# Fitting an antibody to a bacterial nuclease

This site on a nuclease from an Actinomycetota bacterium mixes charged side chains with exposed rings. A binder has to cover the nonpolar surface while compensating the polar groups that it strips of water. All structures and binding effects here are computed, not measured.

Target: MMTKASAGLLMPSESDSPFTTFTWTGAARRPLTTARLLELTGHTPDTVVEVVDLQHFFRNVAYRQPWHDRQQARDVRKFERLLRVIERHLTDVQVYRVGTVRIDAYLVGRCGNDLTGLQTVLIET

Starting antibody Fv: VH: QVQLVESGGGVVQPGRSLRLSCASSGFDSSKYLAHWVRQPPGKGLEWVAFINLKGNVKYYSDSVKGRFTISRDNSKNTVYLQMNSLRAEDTALYYCARHLYSPFDPNERSYWGQGTLVTVSS VL: EIVLTQSPSSLSASVQDRVTITCRASQVVRFFLAWFQQKPGKAPKLLIYAAKYLQSGVPSRFRGSGSGTDFTLTISSLQPEDFATYYCQQYGSAPFTFGGGTKVDIK

In silico complex, binder last:
């Protein structure tokens, strides 16, 4: 479901990046802490993590804005669909922004006993 | 460091023209949306004009439409407001405001200049 | 054109008071609403964007809430530096109108 909705879609930043899906089987049985997220993703324990909500992450790409050009307006529909798929299938979604300049962004939600979601990369200088 | 400097204000007679400039430094101007916002002395803020990153989308308040033109030259890090057929009600302090277009910055940055005063009087 | 009606137009408050300012839009703007603070002789300063997110460097005593047409700026414990005029601005639809302002004065 999320794999289809994100296929071919690039998250814009200073360098556009695709989405990939992940599942951490059984990981929802314990609370997800920043430390636990860094372990699951293979980042060092002292890596900077910023937590934002799903609306903040998608605020400029999943909603039609008066200043969008034609390409941006077409992409809004794809991001709206992706957002709806995420909201339909996951609960308690949080976005973990790991690192600085090169940011690994993890959109993590709960599906039963599993943590699952999407990963992309943001370049923000 | 980030800096916005408006210039081009002054005292002019009704019907005349002025060109305001908003020069920026310390950031990549091409990544920032731009607005002109004015404030008549002792009054509230009034949005005037908008230009997007490429300059191909522009909006104007009804009070200035047809008389004012916003433009930008990203190679010079400058945004302009051409004000034609000036009226007494255009008297105000004119601010240039720049707004980072996310998704490049999750902490939506906003910068304002000090303003340049335009006085239209006979 | 979307009209933003701020309430109250002015208020008097003491340091440590909880202050609530409202902004009502004549049409739906979803969450595309910003709050600005302006002190006399100074340019406006962005406090809140997208209805509820604090701009970098803004104290956590400021809180934005609401969506659609009804929005609120709350200052949980007013400080001496918070005496200013506050404006909402919508950016969901051009023209990008401002509210009329709310002046917060010392009681």
């Amino acid at each position: 479901m999320m794999t289809k909705a994100s296929a071919g879609l690039l998250m814009p930043s200073e360098s556009d990046s695709p989405f990939t899906t992940f599942t951490w089987t059984g990981a929802a049985r314990r609370p997800l802490t920043t430390a636990r997220l860094l372990e699951l993703t293979g980042h060092t324990p002292d890596t900077v993590v910023e937590v934002v909500d799903l609306q903040h992450f998608f605020r400029n790409v999943a909603y039609r804005q008066p200043w969008h050009d034609r390409q941006q307006a077409r992409d809004v529909r794809k991001f709206e669909r992706l957002l709806r798929v995420i909201e339909r299938h996951l609960t308690d979604v949080q976005v973990y922004r790991v690192g600085t300049v090169r940011i690994d962004a993890y959109l993590v939600g709960r599906c039963g006993n599993d943590l699952t979601g999407l990963q992309t990369v943001l370049i923000e200088t | 460091q980030v800096q916005l400097v408006e210039s081009g204000g002054g005292v002019v007679q009704p019907g005349r023209s002025l060109r305001l400039s908003c020069a920026s430094s310390g950031f990549d101007s091409s990544k920032y949306l731009a607005h002109w916002v004015r404030q008549p002395p002792g009054k509230g803020l009034e949005w005037v004009a908008f230009i997007n990153l490429k300059g191909n989308v522009k909006y104007y308040s009804d009070s200035v439409k047809g008389r004012f033109t916003i433009s930008r030259d990203n190679s010079k890090n400058t945004v302009y407001l051409q004000m034609n057929s000036l009226r007494a009600e255009d008297t105000a302090l004119y601010y240039c405001a720049r707004h980072l277009y996310s998704p490049f910055d999750p902490n939506e940055r906003s910068y304002w200049g000090q303003g340049t005063l335009v006085t239209v009087s006979s | 054109e979307i009209v933003l009606t701020q309430s109250p137009s002015s208020l008097s408050a003491s340091v440590q008071d909880r202050v609530t300012i409202t902004c009502r839009a004549s049409q739906v703007v979803r969450f595309f609403l910003a709050w600005f603070q302006q002190k006399p002789g100074k340019a406006p300063k962005l406090l809140i964007y997208a209805a509820k997110y604090l701009q970098s460097g803004v104290p956590s005593r400021f809180r934005g809430s609401g969506s659609g047409t009804d929005f609120t700026l709350t200052i949980s414990s007013l400080q001496p530096e918070d005496f200013a005029t506050y404006y909402c601005q919508q950016y969901g639809s051009a023209p990008f109108t401002f509210g009329g302002g709310t002046k917060v004065d010392i009681k």

Binder residues are marked HC (heavy chain) or LC (light chain) and numbered sequentially along each chain. Unmarked residues are the target's. Each round alters the template, the best design so far. Changes come in groups, so none can take sole credit or blame.

## The HC CDR3 loop and its LC neighbours

HC Leu100 has no steady contact, HC Asp105 hydrogen-bonds to Arg59 through its backbone, and LC Lys52 forms a salt bridge with Asp53. After changing HC leucine 100 to tyrosine, HC aspartate 105 to serine and LC lysine 52 to serine, is predicted binding more or less avid?

Less avid, it seems, so the template stays. HC Tyr100 only grazes Glu14, HC Ser105 keeps the backbone bond, and LC Ser52 finds no partner. The lost salt bridge may explain the decline.

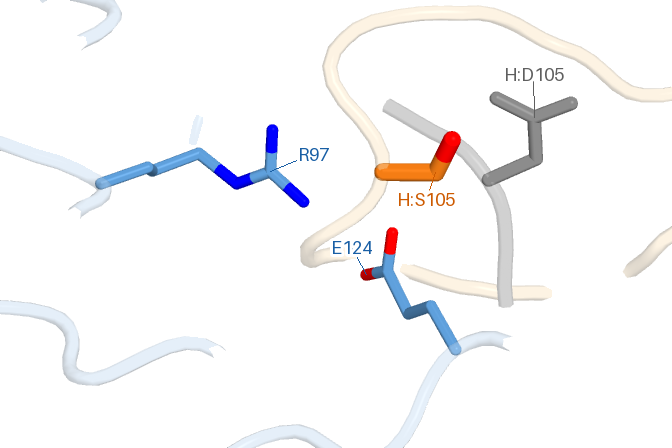
HC aspartate 105 (gray) to serine (orange), with target Arg97 and Glu124 in blue. Each close-up shows one of several predicted models, with close polar atoms joined by dashes; the text goes by what most predictions agree on, which may be fewer bonds.

LC Ser93 brushes Pro66, while LC Phe96 rests against Pro66 and Trp67. Does changing LC serine 93 to alanine and LC phenylalanine 96 to leucine, again with HC aspartate 105 to serine, make a better or worse binder?

A better binder is predicted, and it becomes the template. Both new LC residues merely skim Pro66, but HC Phe50 and LC Ala94 now settle against it. HC Ser105 keeps the Arg59 bond, and removing a negative charge near Glu124 plausibly eases repulsion.

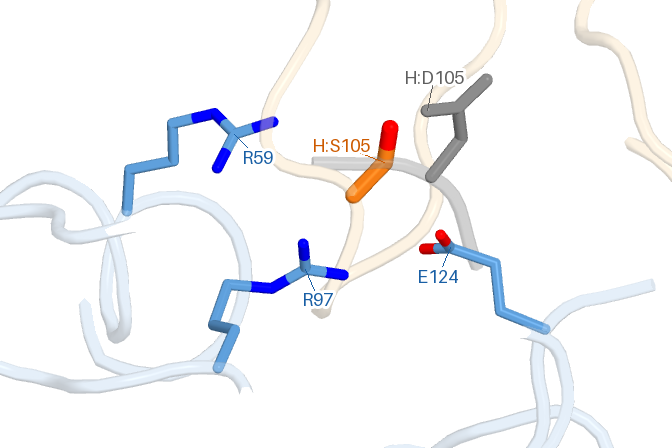
HC aspartate 105 to serine, with Arg59, Arg97 and Glu124.

HC Leu100 still lacks a partner, HC Asn107 hardly reaches Arg59, and LC Lys52 now only grazes Asp53 and Gln55. What is the expected outcome of changing HC leucine 100 to arginine, HC asparagine 107 to histidine and LC lysine 52 to serine?

Probably improved binding, and all three changes enter the template. HC Arg100 forms a salt bridge with Glu14 and hydrogen-bonds to the Thr125 backbone. HC His107 bonds to Glu50 and, through its backbone, Arg59. HC Phe104 gains nonpolar contacts with Met11, Phe57 and Phe58. Satisfying these acids likely helps, while the lysine had little contact left to lose.

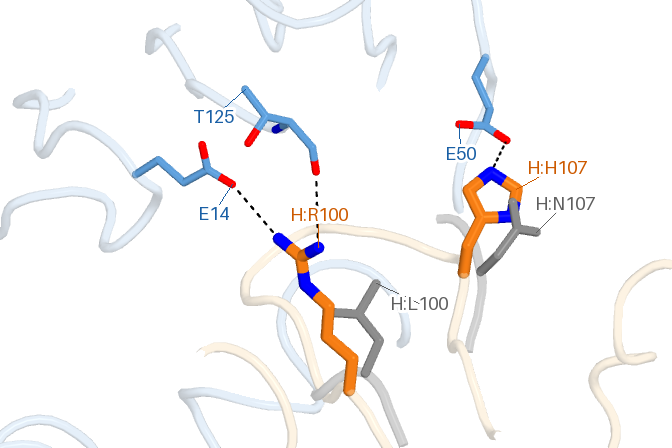
HC asparagine 107 to histidine and HC leucine 100 to arginine, with Glu14, Glu50 and Thr125.

HC His107 holds Glu50, LC Tyr53 bonds to Asp53 and lies against His56, and LC Gly92 skims Arg64 and Pro66. What happens to affinity on changing HC histidine 107 to tyrosine, LC tyrosine 53 to glutamine and LC glycine 92 to tryptophan?

Predicted affinity falls sharply, and the template stands. HC Tyr107 and LC Gln53 make no lasting contact, and LC Trp92 touches only lightly. Losing hydrogen bonds to both acids is a likely cost.

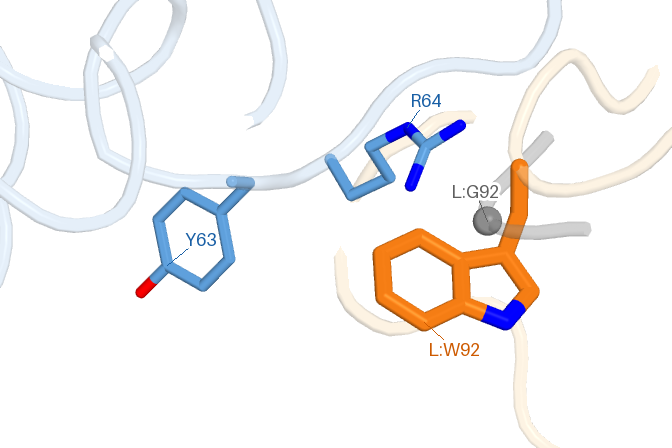
LC glycine 92 to tryptophan, with Tyr63 and Arg64.

HC Pro106 nestles against Glu50, Val52 and Arg97, HC His107 engages Glu50 and Arg59, and LC Ala50 brushes His56 and Arg59. After changing HC proline 106 to histidine, HC histidine 107 to aspartate and LC alanine 50 to phenylalanine, is binding more or less avid?

Far less avid, by prediction. HC His106 bonds to Glu50 and LC Phe50 meets Gln55, Arg59 and Tyr63, but HC Asp107 scarcely engages. The loop may miss proline's rigidity and tolerate an acid poorly near Glu50.

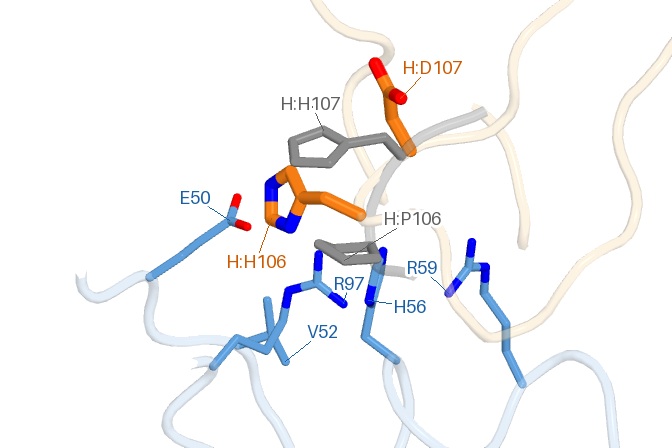
HC proline 106 to histidine and HC histidine 107 to aspartate, with Glu50, Val52, His56, Arg59 and Arg97.

## Around Leu122 and Glu124

HC Phe104 occupies a pocket of Met11, Pro12, Phe57, Phe58, Val61, Phe79 and Leu122. HC Val57 contacts Trp67 and Asp69, and LC Ala93 grazes Pro66. Does changing HC valine 57 to tryptophan, HC phenylalanine 104 to tryptophan and LC alanine 93 to leucine give a better or worse binder?

A much worse binder, as modelled. HC Trp57 bonds to the Pro66 backbone, and LC Leu93 stays peripheral. HC Trp104 trades the pocket's aromatic residues for Ser13, Glu14 and Glu124, suggesting that it is too bulky.

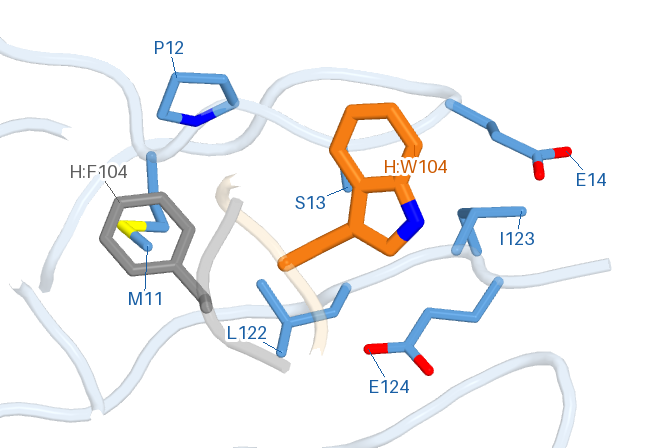
HC phenylalanine 104 to tryptophan, with Met11 through Glu14 and Leu122 through Glu124.

HC Phe50 covers Pro66 and Trp67, the HC Ser102 backbone bonds to Asn60, and HC Phe104 fills the pocket. What is expected from changing HC phenylalanine 50 to proline, HC serine 102 to arginine and HC phenylalanine 104 to tyrosine?

Probably greatly diminished binding. HC Arg102 adds a backbone bond to Arg59, but HC Pro50 loses touch with the target. HC Tyr104 bonds to Glu14, perhaps because its hydroxyl is ill suited to the oily interior.

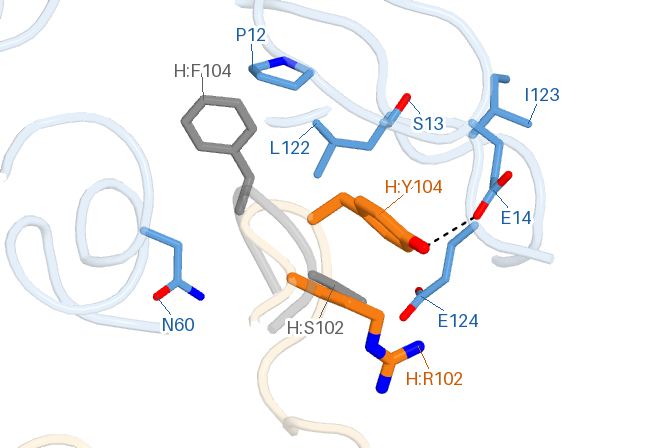
HC phenylalanine 104 to tyrosine and HC serine 102 to arginine, with residues including Glu14, Asn60 and Leu122.

HC Leu53 has no steady partner, HC Arg100 holds Glu14 and Thr125, and HC Ser105 bonds to Arg59. What happens to affinity on changing HC leucine 53 to proline, HC arginine 100 to glutamate and HC serine 105 to aspartate?

Computed affinity falls steeply. HC Pro53 and HC Glu100 make no stable contact, and HC Asp105 sits against Glu124. Repulsion probably compounds the loss of the salt bridge.

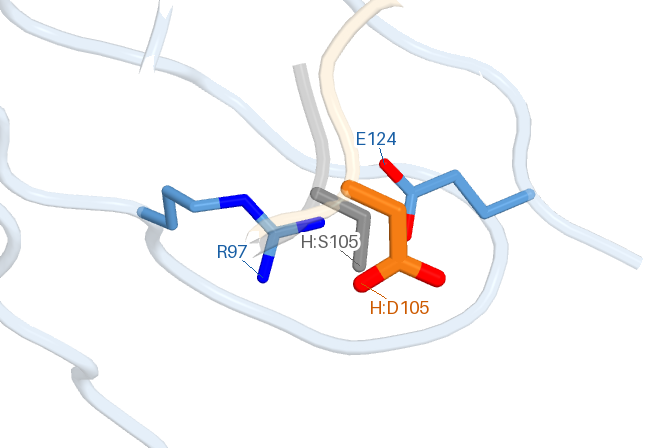
HC serine 105 to aspartate, with Arg97 and Glu124.

## From Gln55 to Trp67

LC Phe32 leans on Tyr63 and Gln65. LC Ala50 grazes His56 and Arg59, as LC Gly92 does Arg64 and Pro66. After changing LC phenylalanine 32 to valine, LC alanine 50 to proline and LC glycine 92 to alanine, is predicted binding more or less avid?

Much less avid, it seems. LC Pro50 meets Arg59, but LC Val32 only brushes Gln65 and LC Ala92 only Pro66. Valine likely cannot replace the broad ring against Tyr63.

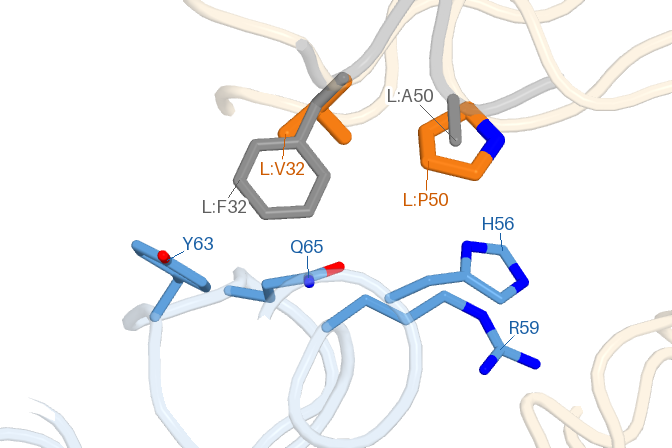
LC phenylalanine 32 to valine and LC alanine 50 to proline, with His56, Arg59, Tyr63 and Gln65.

HC Leu33 and HC Tyr101 both press against Trp67, while LC Ala50 skims His56 and Arg59. Would changing HC leucine 33 to lysine, HC tyrosine 101 to tryptophan and LC alanine 50 to glutamate make a better or worse binder?

A far worse one is predicted, although LC Glu50 gains a salt bridge to Arg59. HC Lys33 still meets Trp67, but HC Trp101 does not, and HC Phe104 loses Phe57 and Phe58. Poorer nonpolar packing may outweigh the new charge pair.

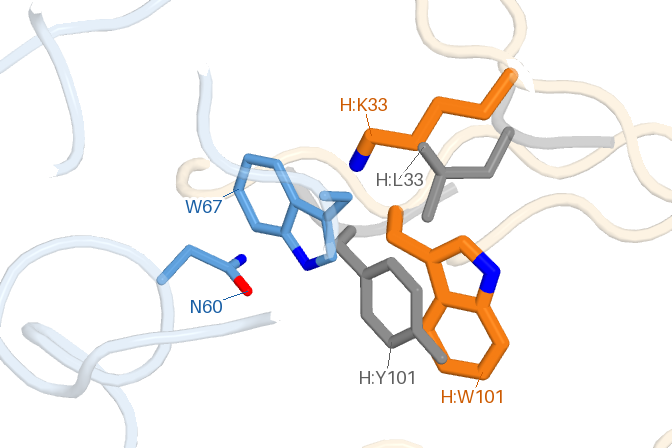
HC tyrosine 101 to tryptophan and HC leucine 33 to lysine, with Asn60 and Trp67.

## Across the interface

HC Phe104 sits in its pocket, LC Phe31 covers Gln55, Arg59 and Tyr63, and LC Tyr53 engages Asp53 and His56. What is expected from changing HC phenylalanine 104 to methionine, LC phenylalanine 31 to tryptophan and LC tyrosine 53 to lysine?

Probably much weaker binding. LC Trp31 keeps the same partners, but LC Lys53 loses the Asp53 bond and HC Met104 misses the pocket's phenylalanines. The pocket seems to need shape as well as hydrophobicity.

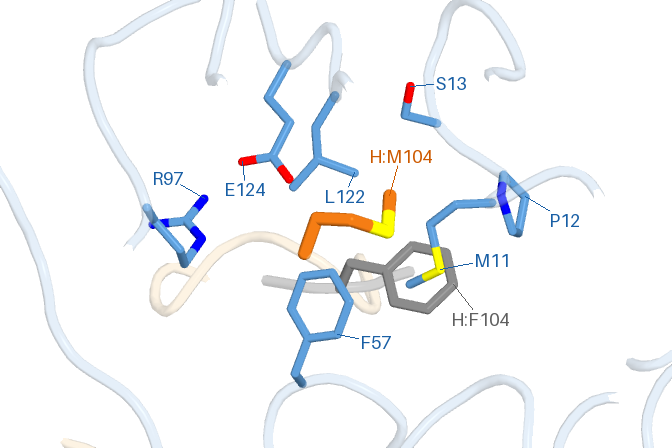
HC phenylalanine 104 to methionine, with residues including Met11, Pro12, Phe57 and Leu122.

HC Arg100 pairs with Glu14, HC Ser105 bonds to Arg59, and LC Leu96 grazes Pro66. What happens to affinity on reverting HC arginine 100 to leucine, HC serine 105 to aspartate and LC leucine 96 to phenylalanine?

Modelled affinity drops sharply. LC Phe96 regains contact with Pro66, but HC Leu100 has no partner and HC Asp105 crowds Glu124. Charge mismatch is again a likely cause.

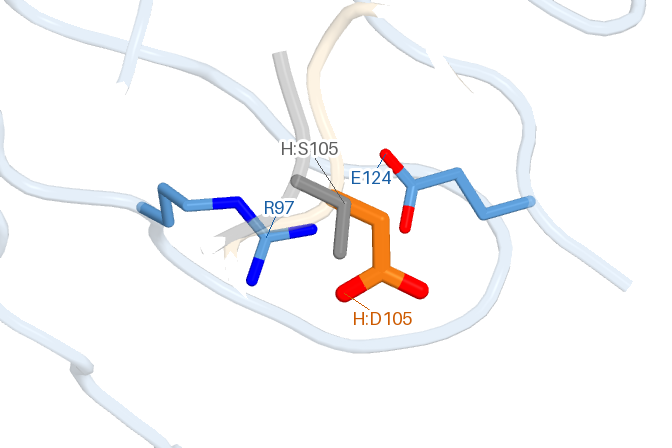
HC serine 105 to aspartate, with Arg97 and Glu124.

HC Phe50 covers Pro66 and Trp67, HC Ser102 bonds to Asn60, and HC Glu108 forms a salt bridge with Arg59. After changing HC phenylalanine 50 to leucine, HC serine 102 to tyrosine and HC glutamate 108 to tryptophan, is binding more or less avid?

Far less avid, as computed. HC Leu50 keeps only Trp67, HC Tyr102 lies against Pro12 and Asn60 without the backbone bond, and HC Trp108 finds no partner. Added bulk apparently cannot replace these polar links.

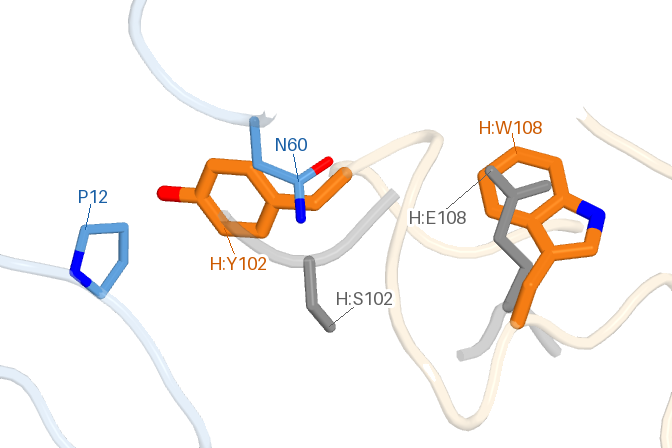
HC serine 102 to tyrosine and HC glutamate 108 to tryptophan, with Pro12 and Asn60 and the old binder overlaid on the new pose.

HC Phe50 and HC Tyr59 share Pro66, while LC Phe31 spans Gln55, Arg59 and Tyr63. Does changing HC phenylalanine 50 to tryptophan, HC tyrosine 59 to phenylalanine and LC phenylalanine 31 to threonine yield a better or worse binder?

A worse binder, by prediction. HC Trp50 retains Pro66 and Trp67, HC Phe59 hardly reaches Pro66, and LC Thr31 disengages. Reduced aromatic coverage is a plausible reason.

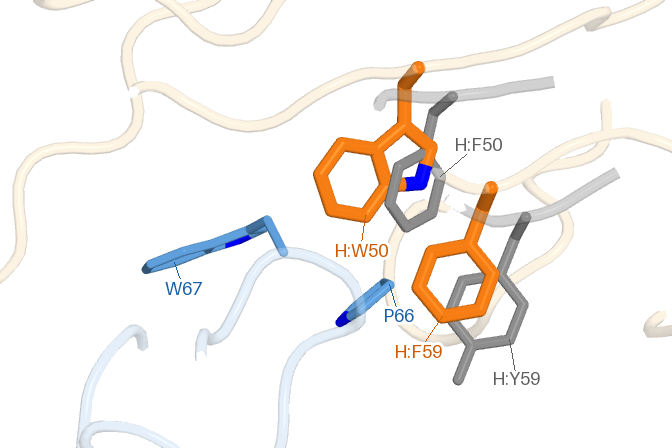
HC phenylalanine 50 to tryptophan and HC tyrosine 59 to phenylalanine, with Pro66 and Trp67.

HC Arg100 holds Glu14 and Thr125, HC Ser105 bonds to Arg59, and LC Ala93 brushes Pro66. What is expected from changing HC arginine 100 to glutamate, HC serine 105 to aspartate and LC alanine 93 to serine?

Probably greatly diminished binding. LC Ser93 still brushes Pro66, HC Glu100 loses both partners, and HC Asp105 approaches Glu124. This acidic pair fares badly with different accompanying changes, which strengthens the case against it.

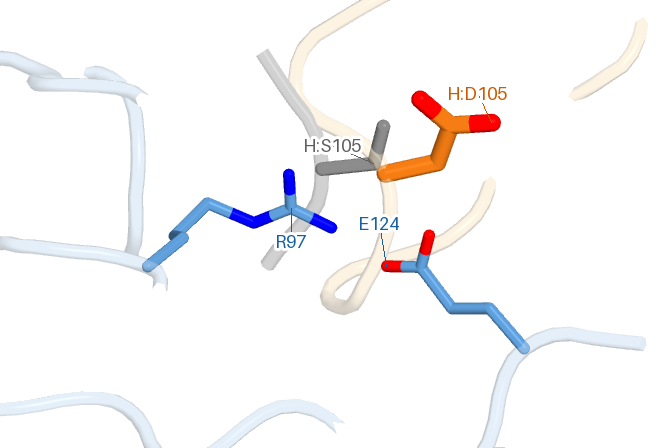
HC serine 105 to aspartate, with Arg97 and Glu124.

## The assembled interface

The best design is the template from the third round, carrying HC Arg100, HC Ser105, HC His107, LC Ser52, LC Ala93 and LC Leu96. Its interface is confidently modelled, and it is predicted to bind far better than the start.

Final sequence: VH: QVQLVESGGGVVQPGRSLRLSCASSGFDSSKYLAHWVRQPPGKGLEWVAFINLKGNVKYYSDSVKGRFTISRDNSKNTVYLQMNSLRAEDTALYYCARHRYSPFSPHERSYWGQGTLVTVSS VL: EIVLTQSPSSLSASVQDRVTITCRASQVVRFFLAWFQQKPGKAPKLLIYAASYLQSGVPSRFRGSGSGTDFTLTISSLQPEDFATYYCQQYGAAPLTFGGGTKVDIK

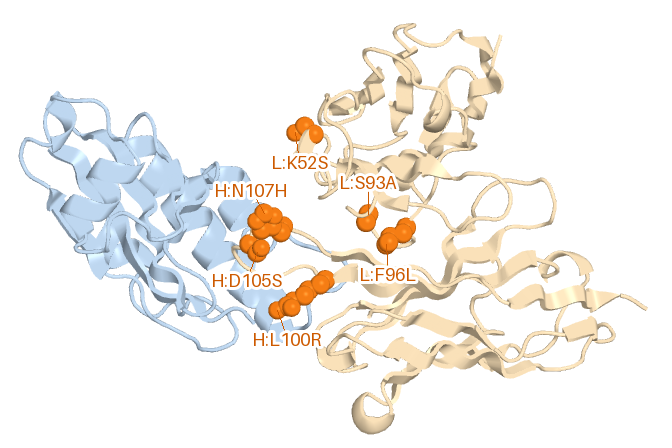
The final complex, with the target pale blue, the binder pale orange and the changed side chains as orange spheres.

The predictions favor an HC CDR3 loop that places HC Phe104 in the nonpolar pocket, with rigid HC Pro106 and small HC Ser102 and HC Ser105 nearby. Around it they favor matched polar partners: HC Arg100 for Glu14, HC His107 for Glu50 and HC Glu108 for Arg59. Nonpolar and aromatic side chains cover the rest, with HC Leu33, HC Phe50 and HC Tyr101 at Trp67, LC Phe31 and LC Phe32 at Tyr63, and LC Tyr53 at His56 and Asp53.

With the caution that changes come grouped, the predictions argue against acids at HC 100, 105 and 107, against larger, more polar or more flexible replacements for HC Phe104, and against removing the rings that cover His56, Tyr63 and Trp67.